Designing a minibinder against Olsenella profusa FliJ

The target was the flagellar protein FliJ from Olsenella profusa.

Target sequence: MEPADEGSRVYDAFAAEARRRIIQSEDREQELVRRRGVVEDFLVKLEYEQRRSAMLREQMMAELGPYCPRSIYALEDEARVHAMRALDSAANASSALEAARKREAAHRDDLYEELYRQQRVEWARREDERRSSWGTSAGL

Starting binder sequence: MRRRRRRRRRRRRKRRAARRIGRYFMILMSWFRDLLEEAESIFEGNPDLREAARALEEFLDFLVSEMEEFAEEAERLR

Backbone model:
């Protein structure tokens, strides 16, 4: 068995696996981006509905004047506290998904660095064998 | 005569206030119920969103409880 043929098969198997893992990492990162987009869209909607409900409350209080029950004011305070908790939770989820995306990108960078390092080693090995084979073929 | 007109005016104003309160609650509940239904669709199988879903559910549970209290008040004002 010629060393060049065996070495090339081992490298090709390694490179195929590395590329497969890189594609899997890209797929995972795309899913994290998609999930974050969903959370960000929900955050925008929640902020809008909270703002709209506050405006509706103010309109109702102005229209009712002296007939506005005291409990309407208490409801607004508690509604605001609950809405702030929901907004904070959604923002934390968005930040966590972005942090996970960054970790995935860094992992993929490591996969590329290893692949490129092994490519250079293999290319140099093939070049050395080519030069040796060429000198052998020339019979001098 | 004048006393009877004042009582009728006050009663009509209270009834208008009760209807207005009821209308505002129904609108508010509709908006957040729609938002919760969307959140449930988004949150299915997404543990990263579990805290946000729980916080929103607590918010709507609070609104439902308060709406029931105000609905009783509005009915008494009618």
């Amino acid at each position: 068995m010629e060393p060049a043929d065996e070495g090339s098969r081992v490298y090709d198997a390694f490179a195929a696996e590395a590329r497969r893992r890189i594609i899997q990492s890209e797929d995972r990162e795309q899913e994290l981006v998609r999930r974050r987009g969903v959370v960000e869209d929900f955050l925008v909607k929640l902020e809008y509905e909270q703002r709209r409900s506050a405006m509706l409350r103010e309109q109702m209080m102005a229209e009712l004047g002296p007939y506005c029950p005291r409990s309407i004011y208490a409801l607004e305070d508690e509604a605001r506290v609950h809405a702030m908790r929901a907004l904070d939770s959604a923002a934390n989820a968005s930040s966590a998904l972005e942090a996970a995306r960054k970790r995935e990108a860094a992992h993929r960078d490591d996969l590329y660095e290893e692949l490129y390092r092994q490519q250079r080693v293999e290319w140099a090995r093939r070049e050395d064998e080519r030069r040796s084979s060429w000198g052998t073929s020339a019979g001098l | 005569m004048r006393r009877r007109r004042r009582r009728r005016r006050r009663r009509r104003r209270k009834r208008r206030a009760a209807r207005r309160i009821g209308r505002y609650f129904m609108i508010l509940m509709s908006w957040f119920r729609d938002l919760l239904e969307e959140a449930e669709s988004i949150f299915e199988g997404n543990p990263d969103l579990r805290e946000a879903a729980r916080a929103l559910e607590e918010f709507l549970d609070f609104l439902v409880s308060e709406m029931e209290e105000f609905a009783e008040e509005a009915e008494r004002l009618r």

All structures and outcomes here were computed by structure prediction, and none was measured in an experiment.

1. The first design combined I27L, A52L, A55Y and F59V, and ranked worse than the starting binder, which remained the reference. Originally, binder Ala55 sat against target Arg85 and Ala86, and binder Phe59 against Ala79 and His82. Tyrosine may have crowded one site while valine underfilled the other, but no reliable binding arrangement emerged to check.

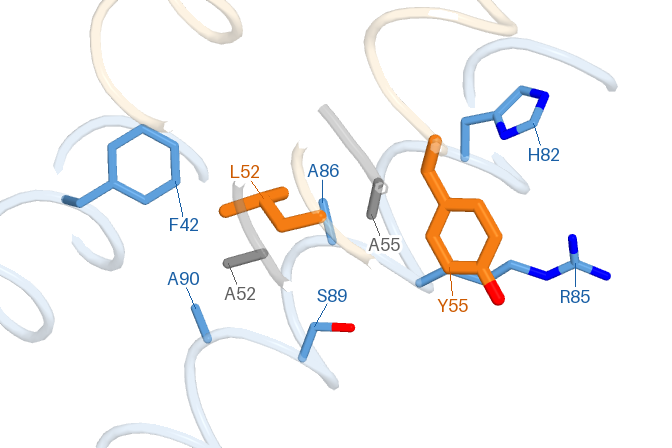
A55Y and A52L near target Phe42, Arg85, Ala86 and Ser89, with old side chains gray, new ones orange and target residues blue. Here and below, any dashes link polar atoms that lie close in one sampled model; the text counts only contacts that most of the models share.

2. Y24M with L35H was predicted to be deleterious. In the reference, binder Tyr24 covered target Leu56 and Met60, while binder Leu35 met Phe42, Leu46 and Glu49. Polar histidine plausibly suited that largely oily patch less well, although the variant could not be placed with confidence.

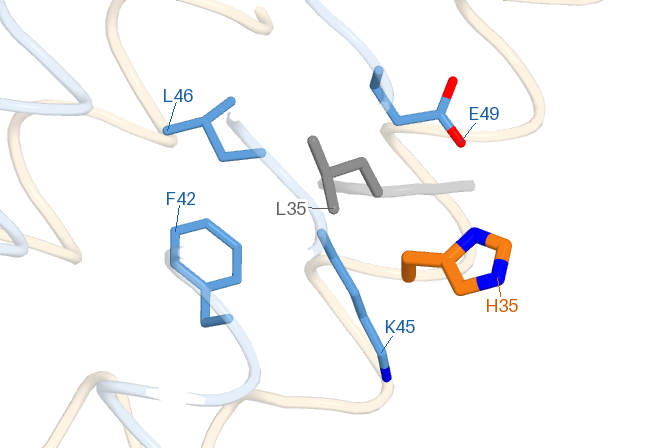
L35H, overlaid on the reference pose, beside target Phe42, Lys45, Leu46 and Glu49.

3. Y24D, F32L, A52T and F70W together made a poorer predicted binder, with no dependable pose. Binder Phe32 had rested on target Ser53, and Ala52 had only grazed Ser89 and Ala90. Putting a charged aspartate where Tyr24 had covered hydrophobic residues was one possible cost.

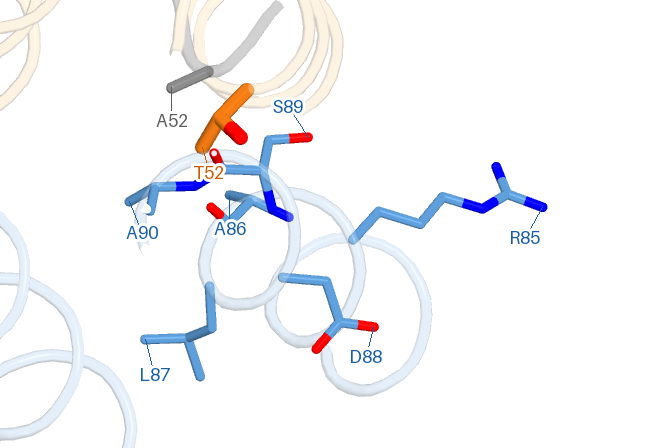
A52T, overlaid on the reference pose, near target Ala86, Ser89 and Ala90.

4. With I27M, W31Q, F32H and N46W, the modelled interface deteriorated. Binder Ile27, Trp31 and Phe32 had lain along the target helix carrying Arg52, Ser53 and Leu56, while loop residue Asn46 just reached target Arg35. The new complex was too uncertain to single out any substitution.

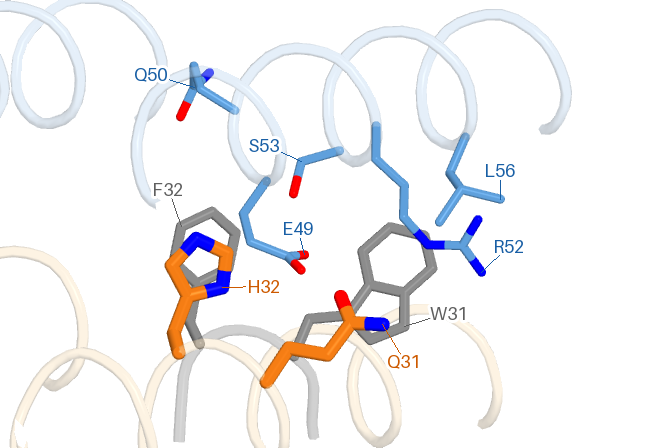
W31Q and F32H beside target Glu49, Arg52, Ser53 and Leu56.

5. The design carrying I21V, L28P, E58P and F59Y ranked worse. Binder Leu28 had packed against target Ser53, and Glu58 had brushed His82. Proline lacks the backbone hydrogen that helices rely on, so placing one in each binder helix may explain why no convincing pose was found.

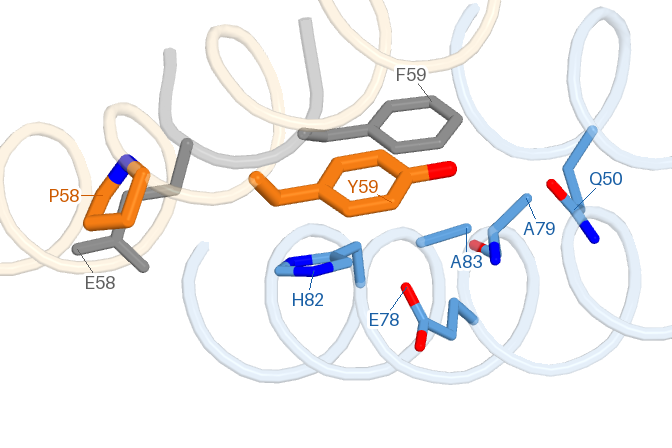
F59Y and E58P, overlaid on the reference pose, near target Glu78, Ala79 and His82.

6. L35H, L49W, E58N and F70M gave a poorer predicted binder. Histidine again replaced the binder leucine facing target Phe42 and Leu46, and tryptophan may have been too large where Leu49 had met target Val39. The pose was unresolved, so both explanations stayed tentative.

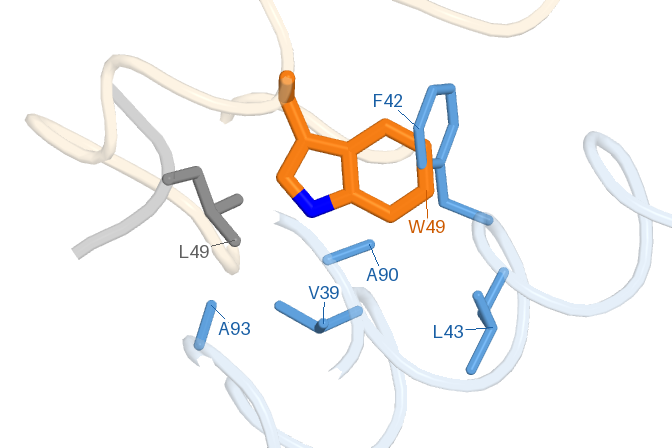
L49W, overlaid on the reference pose, near target Val39, Phe42 and Ala93.

7. Y24N with F70W was predicted to be roughly neutral, leaving the reference unchanged. Binder Phe70 had hardly reached target Ser71, whereas Trp70, in a shifted pose, lay against Met60, Met61, Leu64 and Ile72. Binder Asn24 kept target Leu56 but lost Met60, so gains and losses may have cancelled.

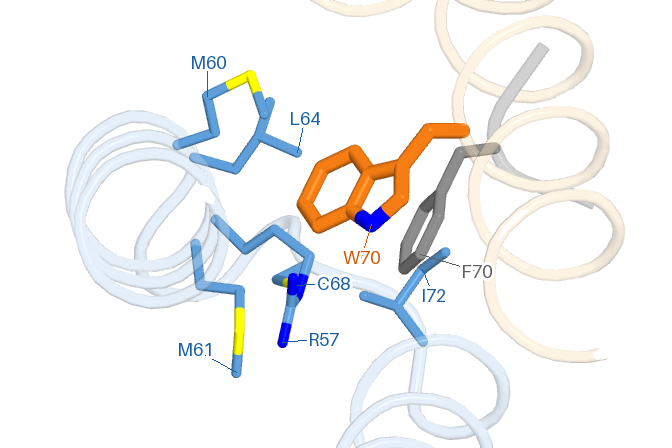
F70W near target Met60, Met61, Leu64 and Ile72, with the earlier binder overlaid on the new pose.

8. A17V with A52I ranked far better, and this design became the reference. Both binder alanines had made only glancing contact. Val17 now packed against target Leu64, and Ile52 against Phe42, Ser89 and Ala90. The larger hydrophobic side chains probably filled spare room, outweighing the lost salt bridge between binder Asp48 and target Arg35, although neither was tested alone.

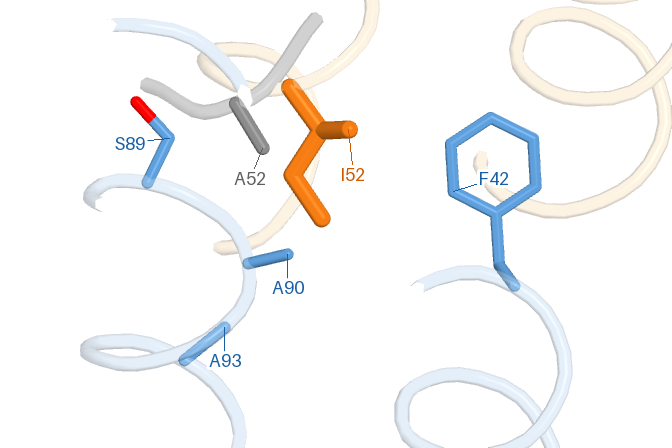
A52I among target Phe42, Ser89, Ala90 and Ala93.

9. I42W and F62K were predicted to be strongly deleterious. Binder Ile42 had touched target Val38, and Phe62 had spread across Leu75, Glu78, Ala79 and His82. No trustworthy pose remained. Tryptophan may have overfilled the first site, or lysine may have poorly replaced a broad aromatic face at the second.

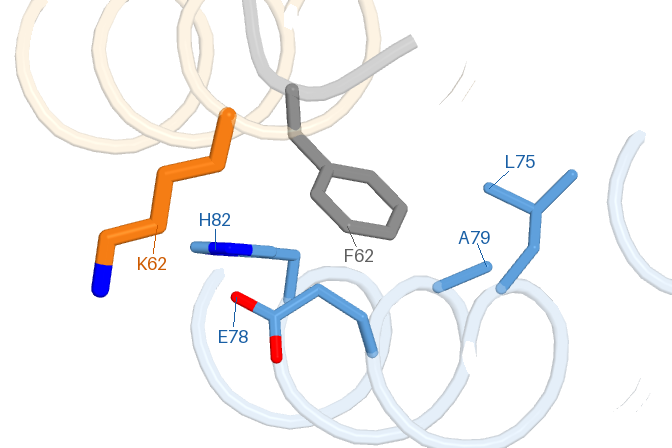
F62K beside target Leu75, Glu78, Ala79 and His82.

10. The modelled interface deteriorated with Y24N and A55L. The pose shifted, and binder Asn24 retained target Leu56 and Met60 but lost the tyrosine's contacts with Arg57 and Leu75. Binder Leu55 added target Arg85 to the alanine's contact with Ala86, apparently too little compensation.

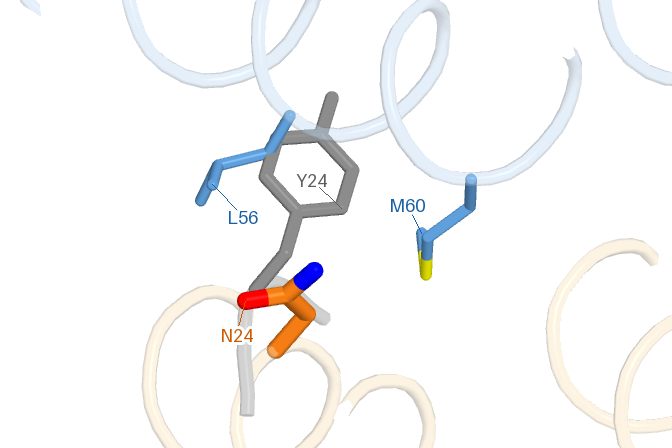
Y24N beside target Leu56 and Met60, with the earlier binder overlaid on the new pose.

11. Pairing R20F with A55L produced a far poorer predicted binder. Binder Phe20 lay against target Met60, Glu63 and Leu64, but could not make the arginine's salt bridge to Glu63. Binder Leu55 again reached target Arg85, and binder Arg54 now sat near that same positive charge. Both electrostatic changes may have hurt.

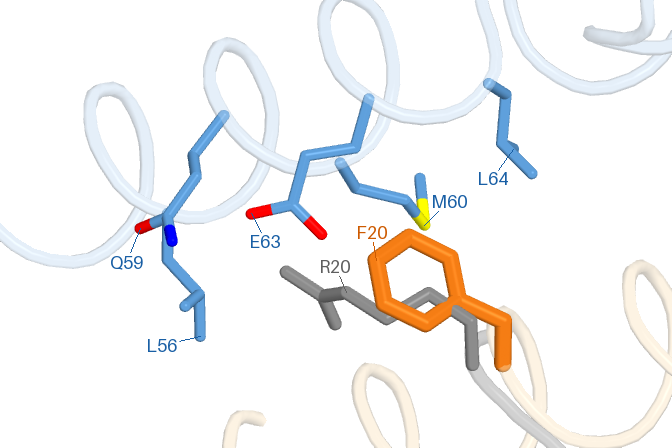
R20F near target Met60, Glu63 and Leu64.

12. F32M with E51D ranked worse. Binder Phe32 had rested on target Glu49 and Ser53, whereas methionine only skimmed Ser53. Position 51 stayed in marginal contact with target Ser89, making the lost ring the likelier cause.

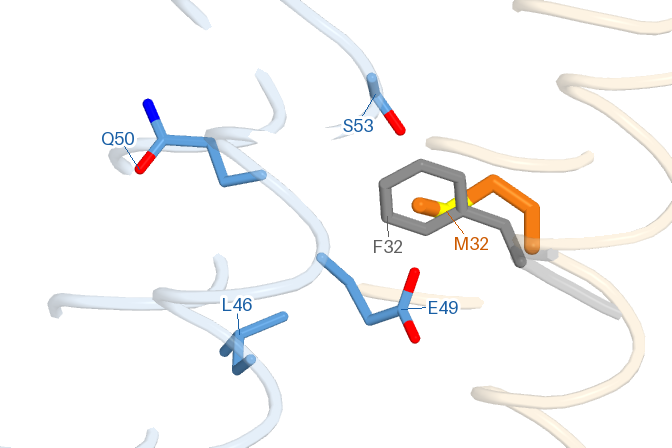
F32M near target Leu46, Glu49 and Ser53.

13. R13A and Y24L were predicted to be deleterious. Binder Ala13 no longer reached target Tyr67, and Leu24 kept Leu56 and Met60 but gave up Arg57 and Leu75. Leucine preserved hydrophobic character at position 24, so reach may have mattered at either site.

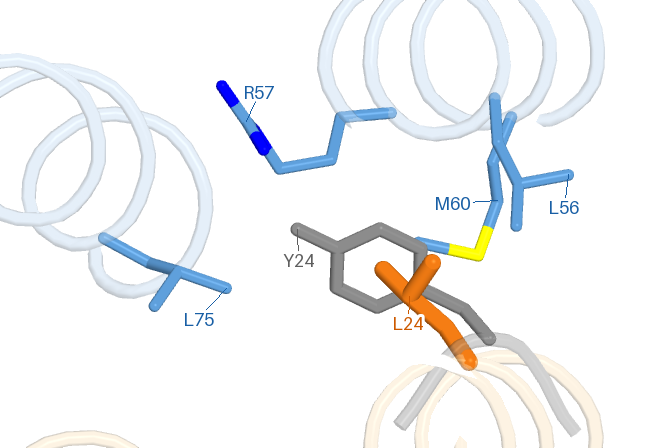
Y24L among target Leu56, Arg57, Met60 and Leu75.

14. Together, R20F, L49F, A55L and F70W ranked better and were carried into a new reference. Binder Phe49 traded the leucine's contact with target Ala93 for Val38 and Phe42, while keeping Val39. Trp70 reached target Leu75, where Phe70 had lacked a consistent partner, and binder Asp48 regained its salt bridge to target Arg35. Phe20 and Leu55 made the same contacts as in design 11, so the reversal came from adding L49F, F70W or both, perhaps by anchoring the ends of the second helix.

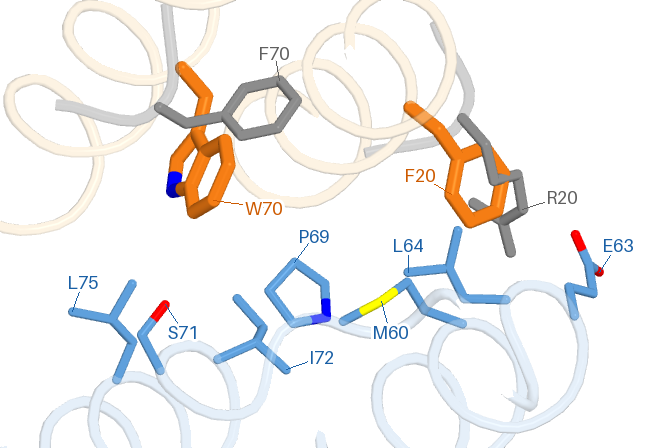
R20F and F70W near target Met60, Glu63, Leu64, Pro69 and Leu75.

15. With W31G and F59I, the modelled interface deteriorated sharply. Binder Trp31 had covered target Arg52, Ser53 and Leu56, while glycine scarcely reached Glu49. Binder Ile59 kept the phenylalanine's partners, target Ala79, His82 and Ala83, though perhaps with a poorer fit. The salt bridge from binder Asp48 to target Arg35 also disappeared.

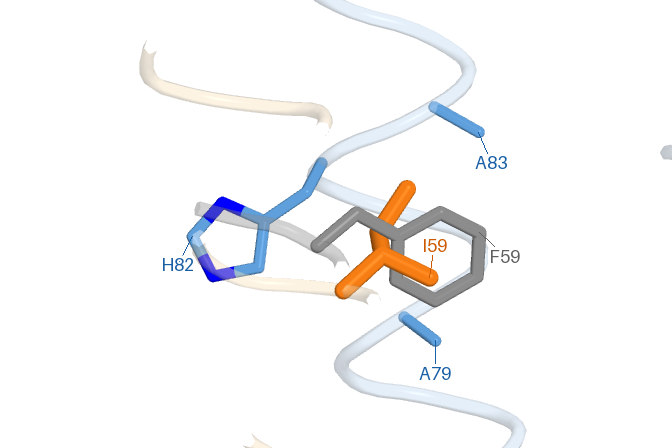
F59I beside target Ala79, His82 and Ala83.

16. I27T with W31G gave a better predicted binder, which became the reference. Binder Thr27 only brushed target Arg52 and Leu56, where isoleucine had packed against Leu56, and Gly31 made little contact. Binder Phe25 regained target Leu75, but the contacts did not readily explain the improvement. Trp31 was evidently dispensable here, casting suspicion on F59I, or its pairing with glycine, in design 15.

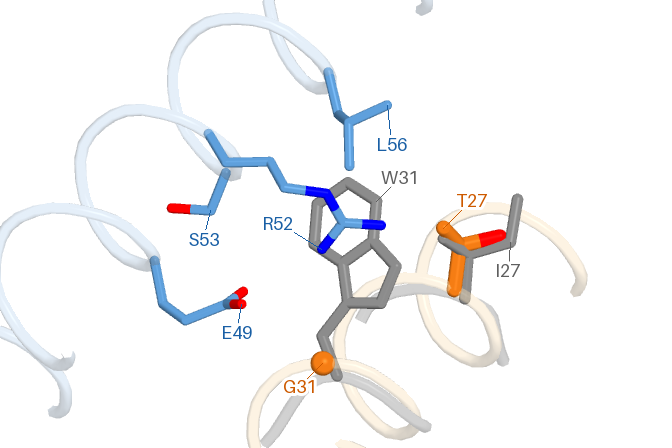
W31G and I27T near target Glu49, Arg52, Ser53 and Leu56.

Design 16 was the best overall, ranking far better than the start with a confidently modelled interface. It carried A17V, R20F, I27T, W31G, L49F, A52I, A55L and F70W.

Final binder sequence: MRRRRRRRRRRRRKRRVARFIGRYFMTLMSGFRDLLEEAESIFEGNPDFREIARLLEEFLDFLVSEMEEWAEEAERLR

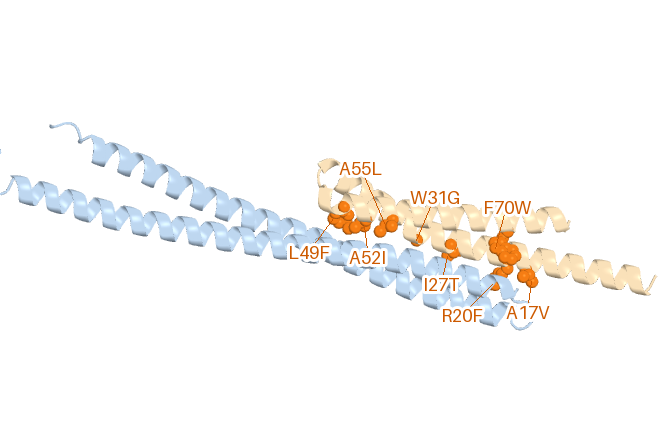
The final complex, with the target pale blue, the binder pale orange and side chains that differ from the start shown as orange spheres.

The predictions favored two binder helices laying hydrophobic side chains along the target's helices. At one end, binder Leu35, Ala39, Ile42, Phe49, Ile52 and Leu56 gathered around target Val38, Val39 and Phe42, flanked by salt bridges from binder Glu38 to target Lys45 and from Asp48 to Arg35. At the other, binder Val17, Phe20, Ile21 and Tyr24 covered the stretch from target Leu56 to Pro69, with Arg13 reaching Tyr67. Between them, binder Phe59 and Phe62 lay on target Ala79 and His82, while Phe25, Phe62 and Trp70 shared Leu75.

The favored pattern was branched hydrophobic side chains at binder positions 17 and 52, leucine at 35, and aromatic rings at 24, 32, 59 and 62. Positions 27 and 31 tolerated small residues together. Phe20 and Leu55 belonged to a better design only alongside Phe49 and Trp70. The predictions argued against prolines within the helices, histidine at 35, lysine at 62 and tryptophan at 42 or 49, though each of these was seen only in combination with other substitutions.